The starting design is a 63-residue minibinder whose two helices and connecting loop lie against an SCP domain-containing protein from Alphaproteobacteria.

Target sequence: MTLTRPALLLLLSLAVPQTAGAVTSQGACTVSEPVVSQMAQMVNAERRTHGLPPLKVDAKLNRAAQAHACDMAAKGYFDHVEPNGSTPKVRVKRAGFRTCLTAENISLDWKSPERAMQALMVSPGHRANILRRGMTSLGIGYVPRQGDAGPWFVQVFAKGC

Starting binder sequence: MSEKLEKLIEELEKSFEKLDNFIKQNPGNKSKSVFKEIRKFVKKIEELFDKIEKEAKKEKKKQ

Folding the sequences together gives this model.
Amino acid sequence: MTLTRPALLLLLSLAVPQTAGAVTSQGACTVSEPVVSQMAQMVNAERRTHGLPPLKVDAKLNRAAQAHACDMAAKGYFDHVEPNGSTPKVRVKRAGFRTCLTAENISLDWKSPERAMQALMVSPGHRANILRRGMTSLGIGYVPRQGDAGPWFVQVFAKGC
Amino acid sequence: MSEKLEKLIEELEKSFEKLDNFIKQNPGNKSKSVFKEIRKFVKKIEELFDKIEKEAKKEKKKQ
């Protein structure tokens, strides 16, 4: 999907006041609730702008998304499928969420949550997942920059059944 | 919108297409070389975002 020039300019103006997400230098997988909440709010803001109902943030989906973000950061790869073969749907099911439809976005190295969201909305496949009709539930994972790589974001979308 | 800003936005769109195509051409590839190449695409796109923001500020001053 290619954004029209007016829509791209509007996306660039979607900066929201930042909240500082504190992450210790020891914990690649420490959850930053303010950053996770910020990304979820931006997803639902995009859905509202497009006339879609908000997704319910779900703790099981957050755990699935966070675990994948942590795995990518720890092992230095960027892929929906983990080295052990784990897929987004498998991770959602393992987290105990009964899903009829699962989609995932992953994000790497954008300089801010706002820039990560802009980049996802420019990308047709990622944008389609964010604006998918019939999705009910959302989970967000985040790992801050670790050395020269990161941050990672994971967005998990699901239709609960 | 200025011609310069339009050209930068076109370049941004093309760069995302190149990144998407690279990822699609390397499905399941977890090698460090693929990982590094993805990060090079992102760095280039970040620079384009910065140039677009700078040029957009110039357009705002023309108001």

Helix 2 supplies most of the interface. Its Phe35 and Ile38 meet target Phe78, Arg39 pairs with target Asp109 and Asp148, and Val42, Ile45 and Phe49 gather around target Trp110. Its Glu46, Asp50 and Glu53 form salt bridges with target Arg115. Helix 1 adds Phe16 beside target Trp110, and the loop's Lys30 reaches target Asp79. All structures and binding changes here are computed predictions, not measurements.

## Variant 1: Ile45Phe

Compared with the starting design, the binder carrying Ile45Phe shows a large predicted loss of affinity. The new ring still rests on target Trp110, but binder Phe16 loses that contact, suggesting that the added bulk displaces a neighbour.

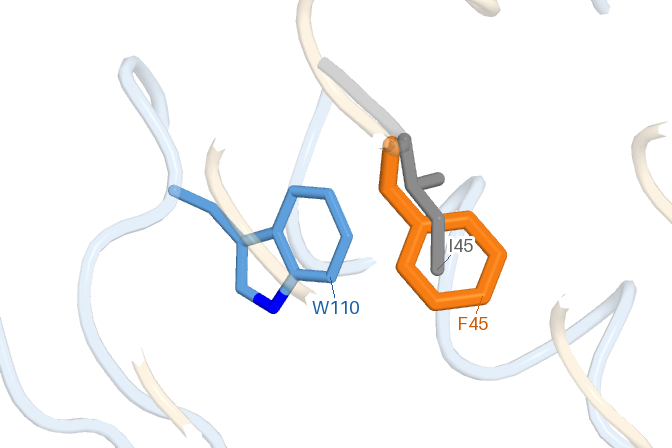
Ile45Phe beside target Trp110, with the old side chain gray, the new one orange and the target blue. These views use one predicted model apiece and draw its polar contacts as dashes; some don't hold up in repeat predictions, and the text doesn't count them.

## Variant 2: Arg39Lys, Phe49Ile

Modelled binding falls sharply after Arg39Lys and Phe49Ile. Lysine keeps the salt bridge to target Asp109 but not that to Asp148, isoleucine trades target Gln118 for Ala119, and the binder shifts. Either mutation could be responsible.

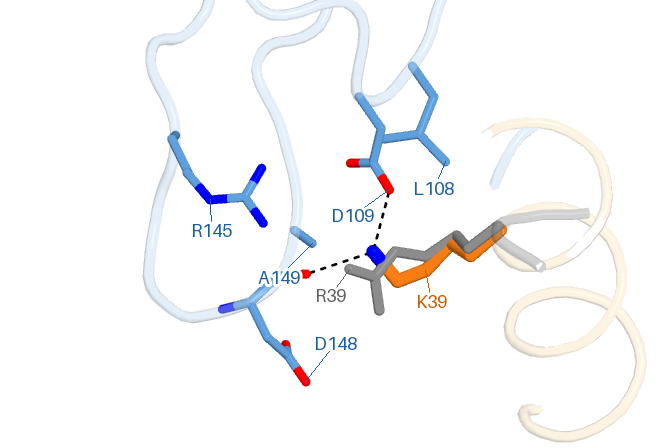
Arg39Lys near target Leu108, Asp109 and Asp148.

## Variant 3: Phe35His

Bearing Phe35His, the binder is predicted to bind much less strongly. Histidine leaves target Gly76, Tyr77 and Phe78 and hydrogen-bonds to Asp109, while binder Lys30 loses target Asp79 as the pose changes. The polar ring seems a poor substitute on this aromatic patch.

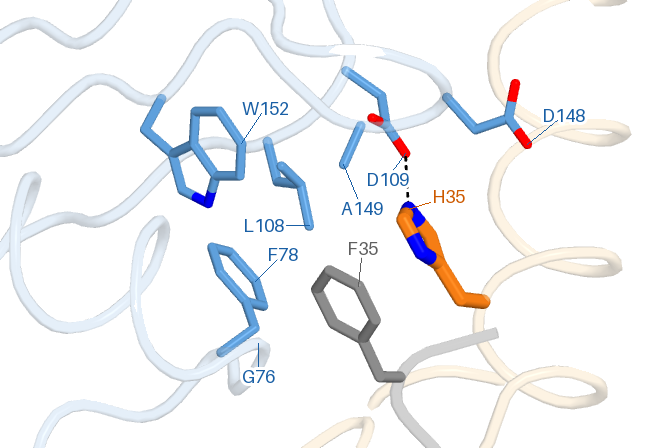
Phe35His among target Gly76, Phe78, Leu108 and Asp109.

## Variant 4: Glu13Leu, Glu46Asp

With Glu13Leu and Glu46Asp, the binder likely ranks above the starting design. In helix 1, residue 13 leaves target Thr2 and grazes Val122. The shorter Asp46 retains the salt bridge to target Arg115, and binder Phe49 gains target Val122. Neither mutation can be credited alone, and both are carried forward in the current lead.

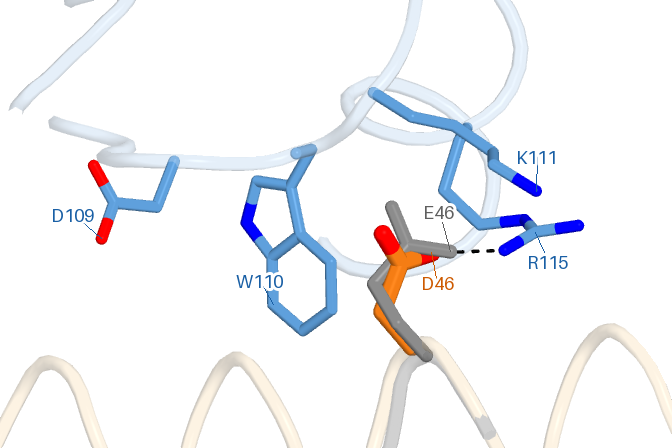
Glu46Asp beside target Trp110, Lys111 and Arg115.

## Variant 5: Phe16Tyr, Ile38Asp, Phe49Leu

The computed verdict on Phe16Tyr, Ile38Asp and Phe49Leu is much weaker binding. Tyr16 loses target Trp110, Asp38 loses target Phe78, and Leu49 keeps only target Arg115. The binder moves, plausibly because several hydrophobic supports go at once.

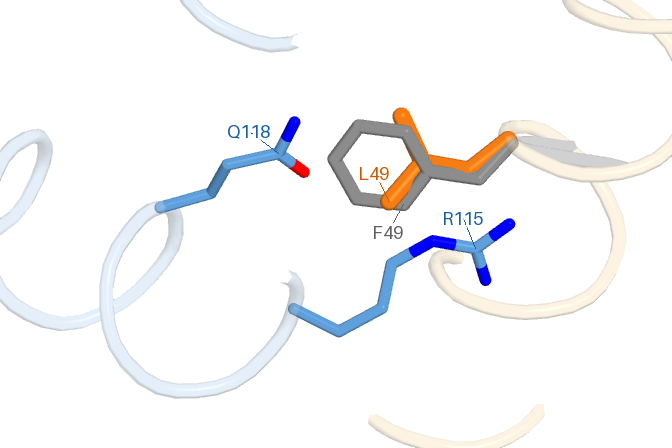
Phe49Leu near target Arg115 and Gln118, with the old binder overlaid on the new pose.

## Variant 6: Ile38Ser, Arg39Ala

Against the current lead, Ile38Ser with Arg39Ala brings a large loss of predicted affinity. Serine loses target Phe78, and alanine cannot form salt bridges with target Asp109 or Asp148. Removing packing and charge together probably explains the altered pose.

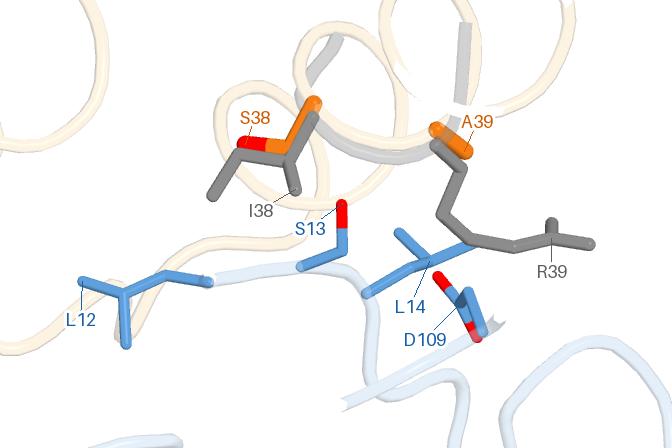
Arg39Ala and Ile38Ser with target Leu12, Ser13, Leu14 and Asp109, the old binder overlaid on the new pose.

## Variant 7: Phe35Tyr, Asp46Ser

Per the model, binding declines after Phe35Tyr and Asp46Ser. Tyrosine preserves the ring's contacts except target Ala149, whereas serine gives up the salt bridge to target Arg115. The missing charge is a plausible cause, though it is not isolated.

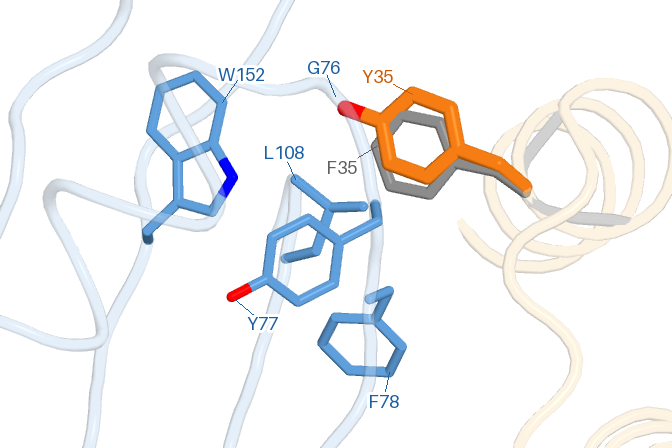
Phe35Tyr near target Tyr77, Phe78 and Leu108, with the old binder overlaid on the new pose.

## Variant 8: Lys30Phe, Asp50Lys

Bearing Lys30Phe and Asp50Lys, the binder is expected to bind far more weakly. The loop loses its salt bridge to target Asp79, and residue 50 loses those to target Lys111 and Arg115, which may repel the new lysine. Binder Phe35 and Ile38 also slide off target Phe78.

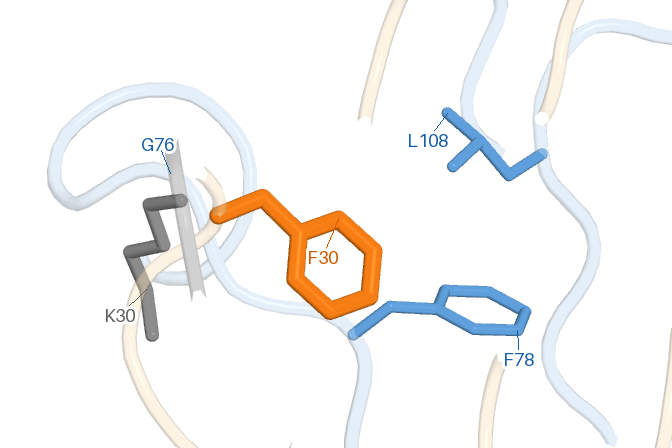
Lys30Phe near target Gly76 and Phe78, with the old binder overlaid on the new pose.

## Variant 9: Ile38Val, Arg39Lys, Asp50Thr

With Ile38Val, Arg39Lys and Asp50Thr, the binder is predicted to rank far below the current lead. Valine maintains contact with target Phe78, but Lys39 loses the salt bridge to target Asp148, and neutral Thr50 those to target Lys111 and Arg115.

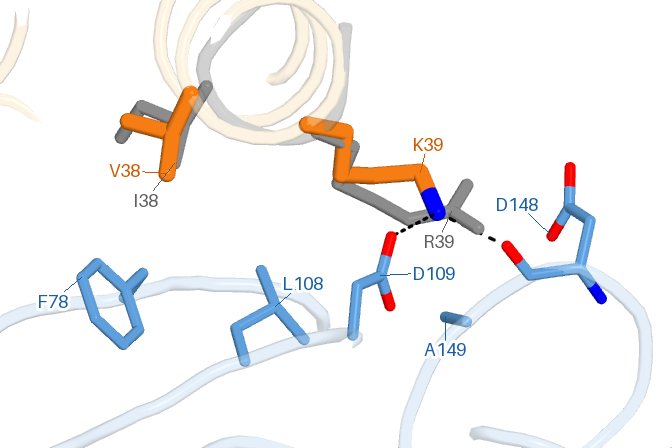
Arg39Lys and Ile38Val near target Phe78, Asp109 and Asp148.

## Variant 10: Lys30Tyr, Glu53Thr

For Lys30Tyr and Glu53Thr, the prediction is greatly worsened binding. Salt bridges to target Asp79 and Arg115 disappear. Like the earlier Phe30, Tyr30 settles on target Phe78 while binder Phe35 and Ile38 leave it, so an aromatic loop residue may compete with helix 2.

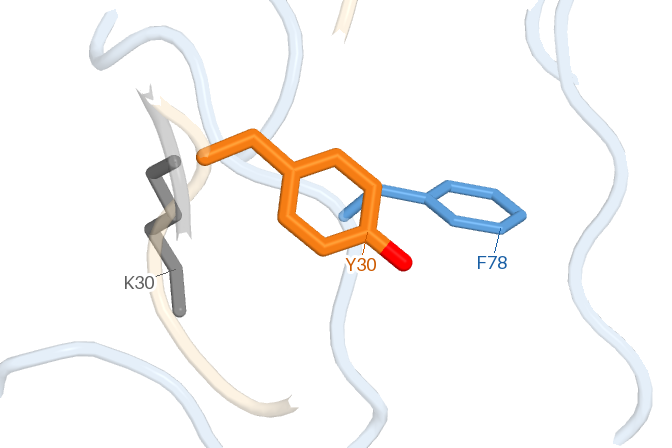
Lys30Tyr beside target Phe78, with the old binder overlaid on the new pose.

## Variant 11: Arg39Lys, Asp50Thr

Relative to the current lead, the binder carrying Arg39Lys and Asp50Thr shows a steep drop in computed affinity. Both positions lose their salt bridges. Since binder Ile38 is intact here, the valine of variant 9 is not needed for a large loss.

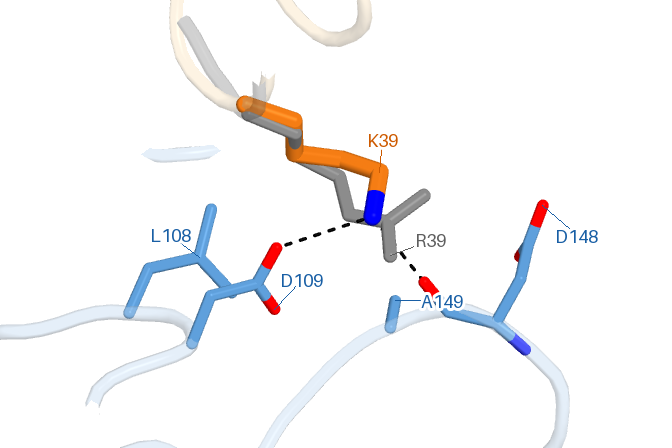
Arg39Lys with target Leu108, Asp109, Asp148 and Ala149.

## Variant 12: Arg39Lys, Asp46Trp

Predicted binding moves downward after Arg39Lys and Asp46Trp. Lysine sheds arginine's packing, and tryptophan exchanges the salt bridge to target Arg115 for a hydrogen bond to the backbone of target Asp109. New helix 1 contacts with target Phe78, Val122 and Pro124 may partly compensate.

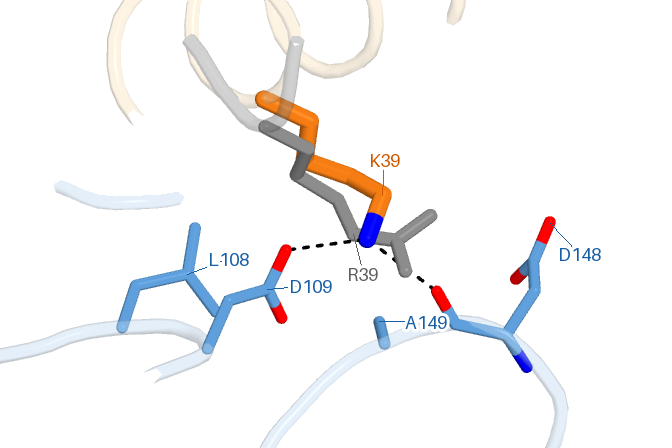
Arg39Lys beside target Asp109 and Asp148.

## Variant 13: Ser33Gly, Arg39Lys

Bearing Ser33Gly and Arg39Lys, the binder binds much less strongly in the model. Residue 33 has no stable target contact before or after, although glycine may loosen helix 2. Lys39 again lacks the salt bridge to target Asp148, and binder Lys30 loses its bridge to target Asp79.

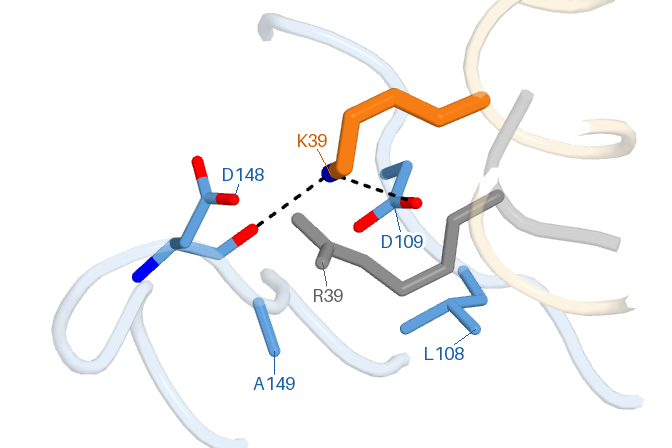
Arg39Lys near target Asp109, Asp148 and Ala149.

## Variant 14: Phe16Met, Lys30Arg, Asp46Arg

With Phe16Met, Lys30Arg and Asp46Arg, the binder likely ranks alongside the current lead, which is retained. Met16 leaves target Trp110 and gains Ser123, Arg30 preserves the pairing with target Asp79, and binder Ile23 reaches target Phe78. The gains may offset placing Arg46 near the like-charged target Lys111.

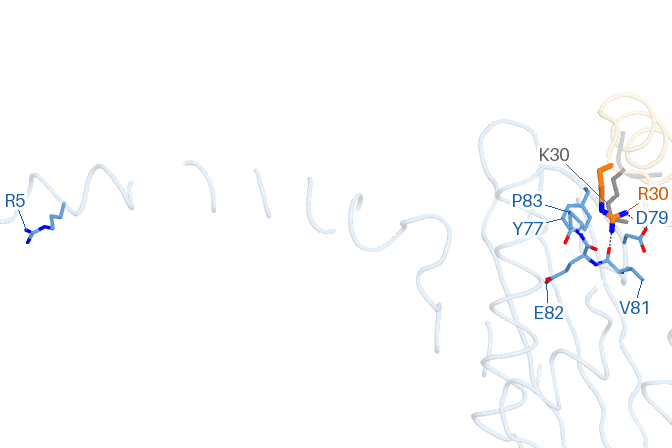
Lys30Arg near target Tyr77, Asp79 and Pro83.

## Variant 15: Phe16Thr

The modelled verdict on Phe16Thr is improved binding. Threonine leaves target Trp110 and Ala119, keeps Val122 and adds Ser123. Binder Asp20 now hydrogen-bonds to target Ser123, and binder Ile23 meets target Phe78. The smaller residue apparently lets helix 1 seat better, outweighing the lost bridge between binder Lys30 and target Asp79. This variant becomes the current lead.

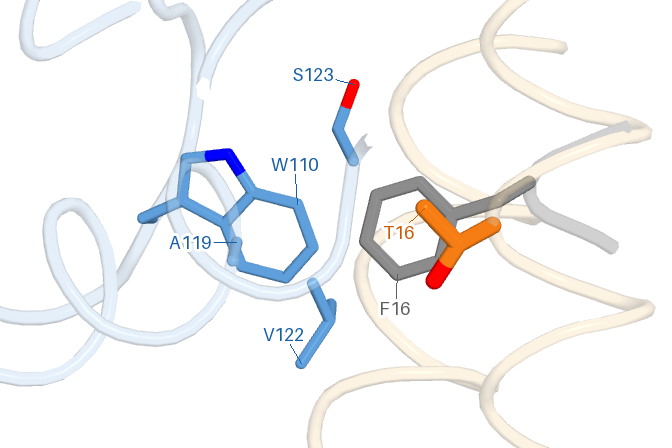
Phe16Thr among target Trp110, Ala119, Val122 and Ser123.

## Variant 16: Asn29Trp, Ile45Trp, Phe49Gln

Compared with this lead, the binder carrying Asn29Trp, Ile45Trp and Phe49Gln loses predicted affinity. Trp29 in the loop finds no lasting partner. Gln49 gives up target Gln118, Ala119 and Val122, and although Trp45 covers them instead, the exchange seems insufficient.

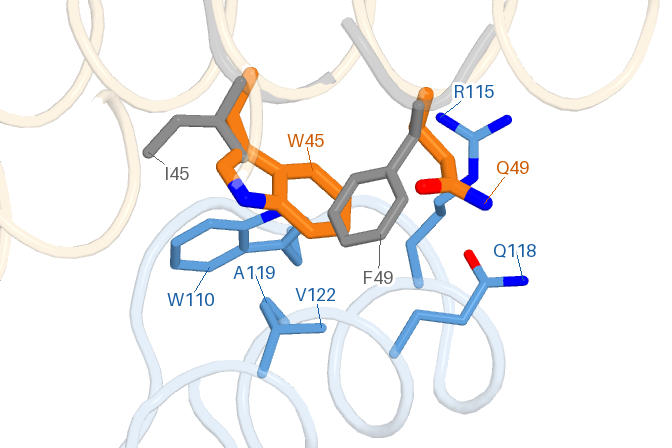
Phe49Gln and Ile45Trp near target Trp110, Arg115 and Val122.

## Variant 17: Lys30Val

Per the model, binding barely moves after Lys30Val, and the mutation is not kept. Both side chains lie against target Tyr77. With the bridge to target Asp79 already gone, the lysine's charge probably contributes little.

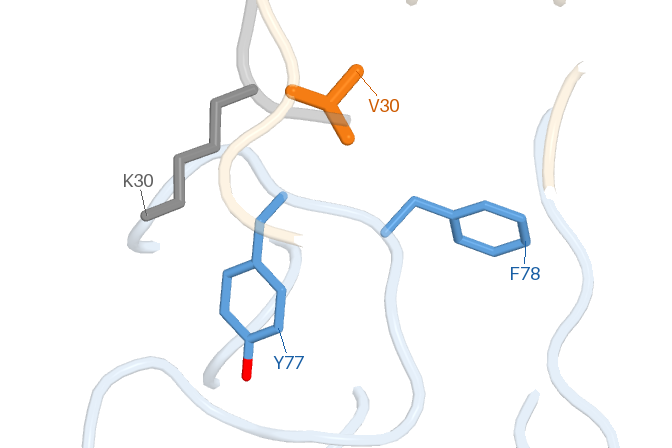
Lys30Val near target Tyr77 and Phe78, with the old binder overlaid on the new pose.

## Variant 18: Asp20Tyr, Phe49Met

Bearing Asp20Tyr and Phe49Met, the binder is predicted to bind far less strongly. Tyr20 trades the hydrogen bond to target Ser123 for packing against Gly125 and His126, while Met49 loses target Val122. Either loss may matter.

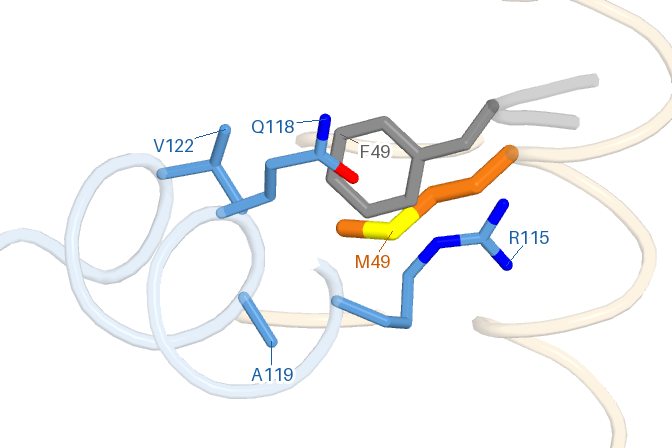
Phe49Met beside target Arg115, Gln118, Ala119 and Val122.

## Variant 19: Leu19Phe, Asn29Ser, Arg39Lys

With Leu19Phe, Asn29Ser and Arg39Lys, the binder is expected to rank above the current lead, and all three are kept. In helix 1, Phe19 rests against target Trp110, which leucine only brushed, while Ser29 remains peripheral. Lys39 restores a salt bridge to target Asp109 that arginine no longer makes after Phe16Thr. This may explain why lysine is tolerated now, whereas earlier it replaced a better-connected arginine, but no single mutation can be credited.

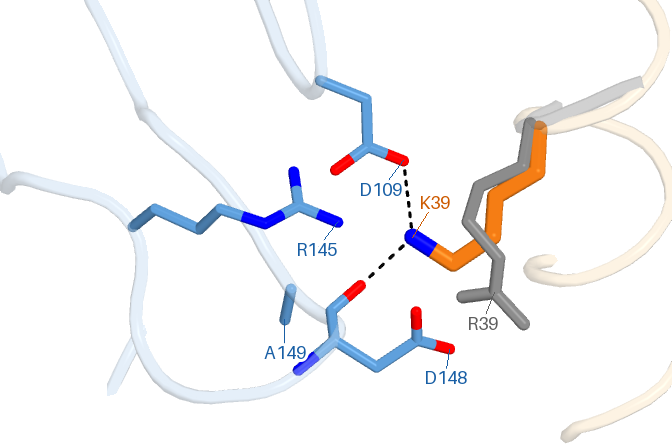
Arg39Lys among target Asp109, Arg145, Asp148 and Ala149.

## The final design and the target's preferences

Variant 19 is the best design overall, combining Glu13Leu, Phe16Thr, Leu19Phe, Asn29Ser, Arg39Lys and Glu46Asp. Its predicted binding is far better than the starting design's, and its interface is modelled with confidence.

Final binder sequence: MSEKLEKLIEELLKSTEKFDNFIKQNPGSKSKSVFKEIKKFVKKIDELFDKIEKEAKKEKKKQ

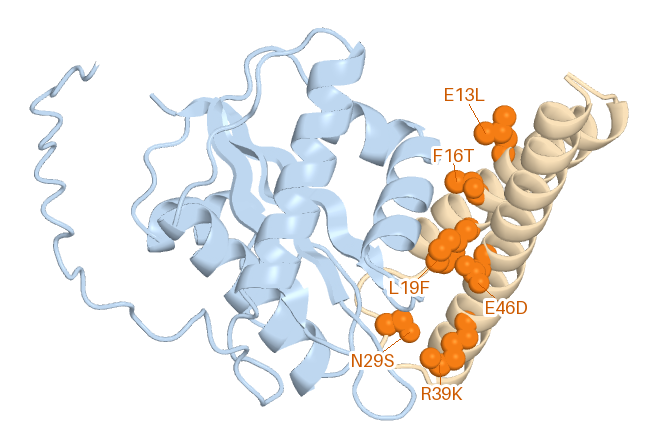
The final complex, with the target pale blue, the binder pale orange and the mutated side chains as orange spheres.

The predictions favor a hydrophobic binder face with charged edges. Binder Phe35, Ile23 and Ile38 cover the patch around target Phe78 and Leu108; binder Phe19, Val42 and Ile45 surround target Trp110; and binder Phe49 reaches target Ala119 and Val122. A small threonine at binder position 16 and a hydrogen-bonding aspartate at 20 suit target Ser123. Acids at 46, 50 and 53 complement target Lys111 and Arg115, while a positive residue at 39 suits target Asp109 and Asp148, with the choice of lysine or arginine apparently depending on context.

The predictions most directly disfavor histidine at binder position 35 and phenylalanine at 45. Less certainly, because the mutations come in combination, they advise against aromatic residues at 30, polar residues at 38, replacing Phe49 and removing the acid at 50.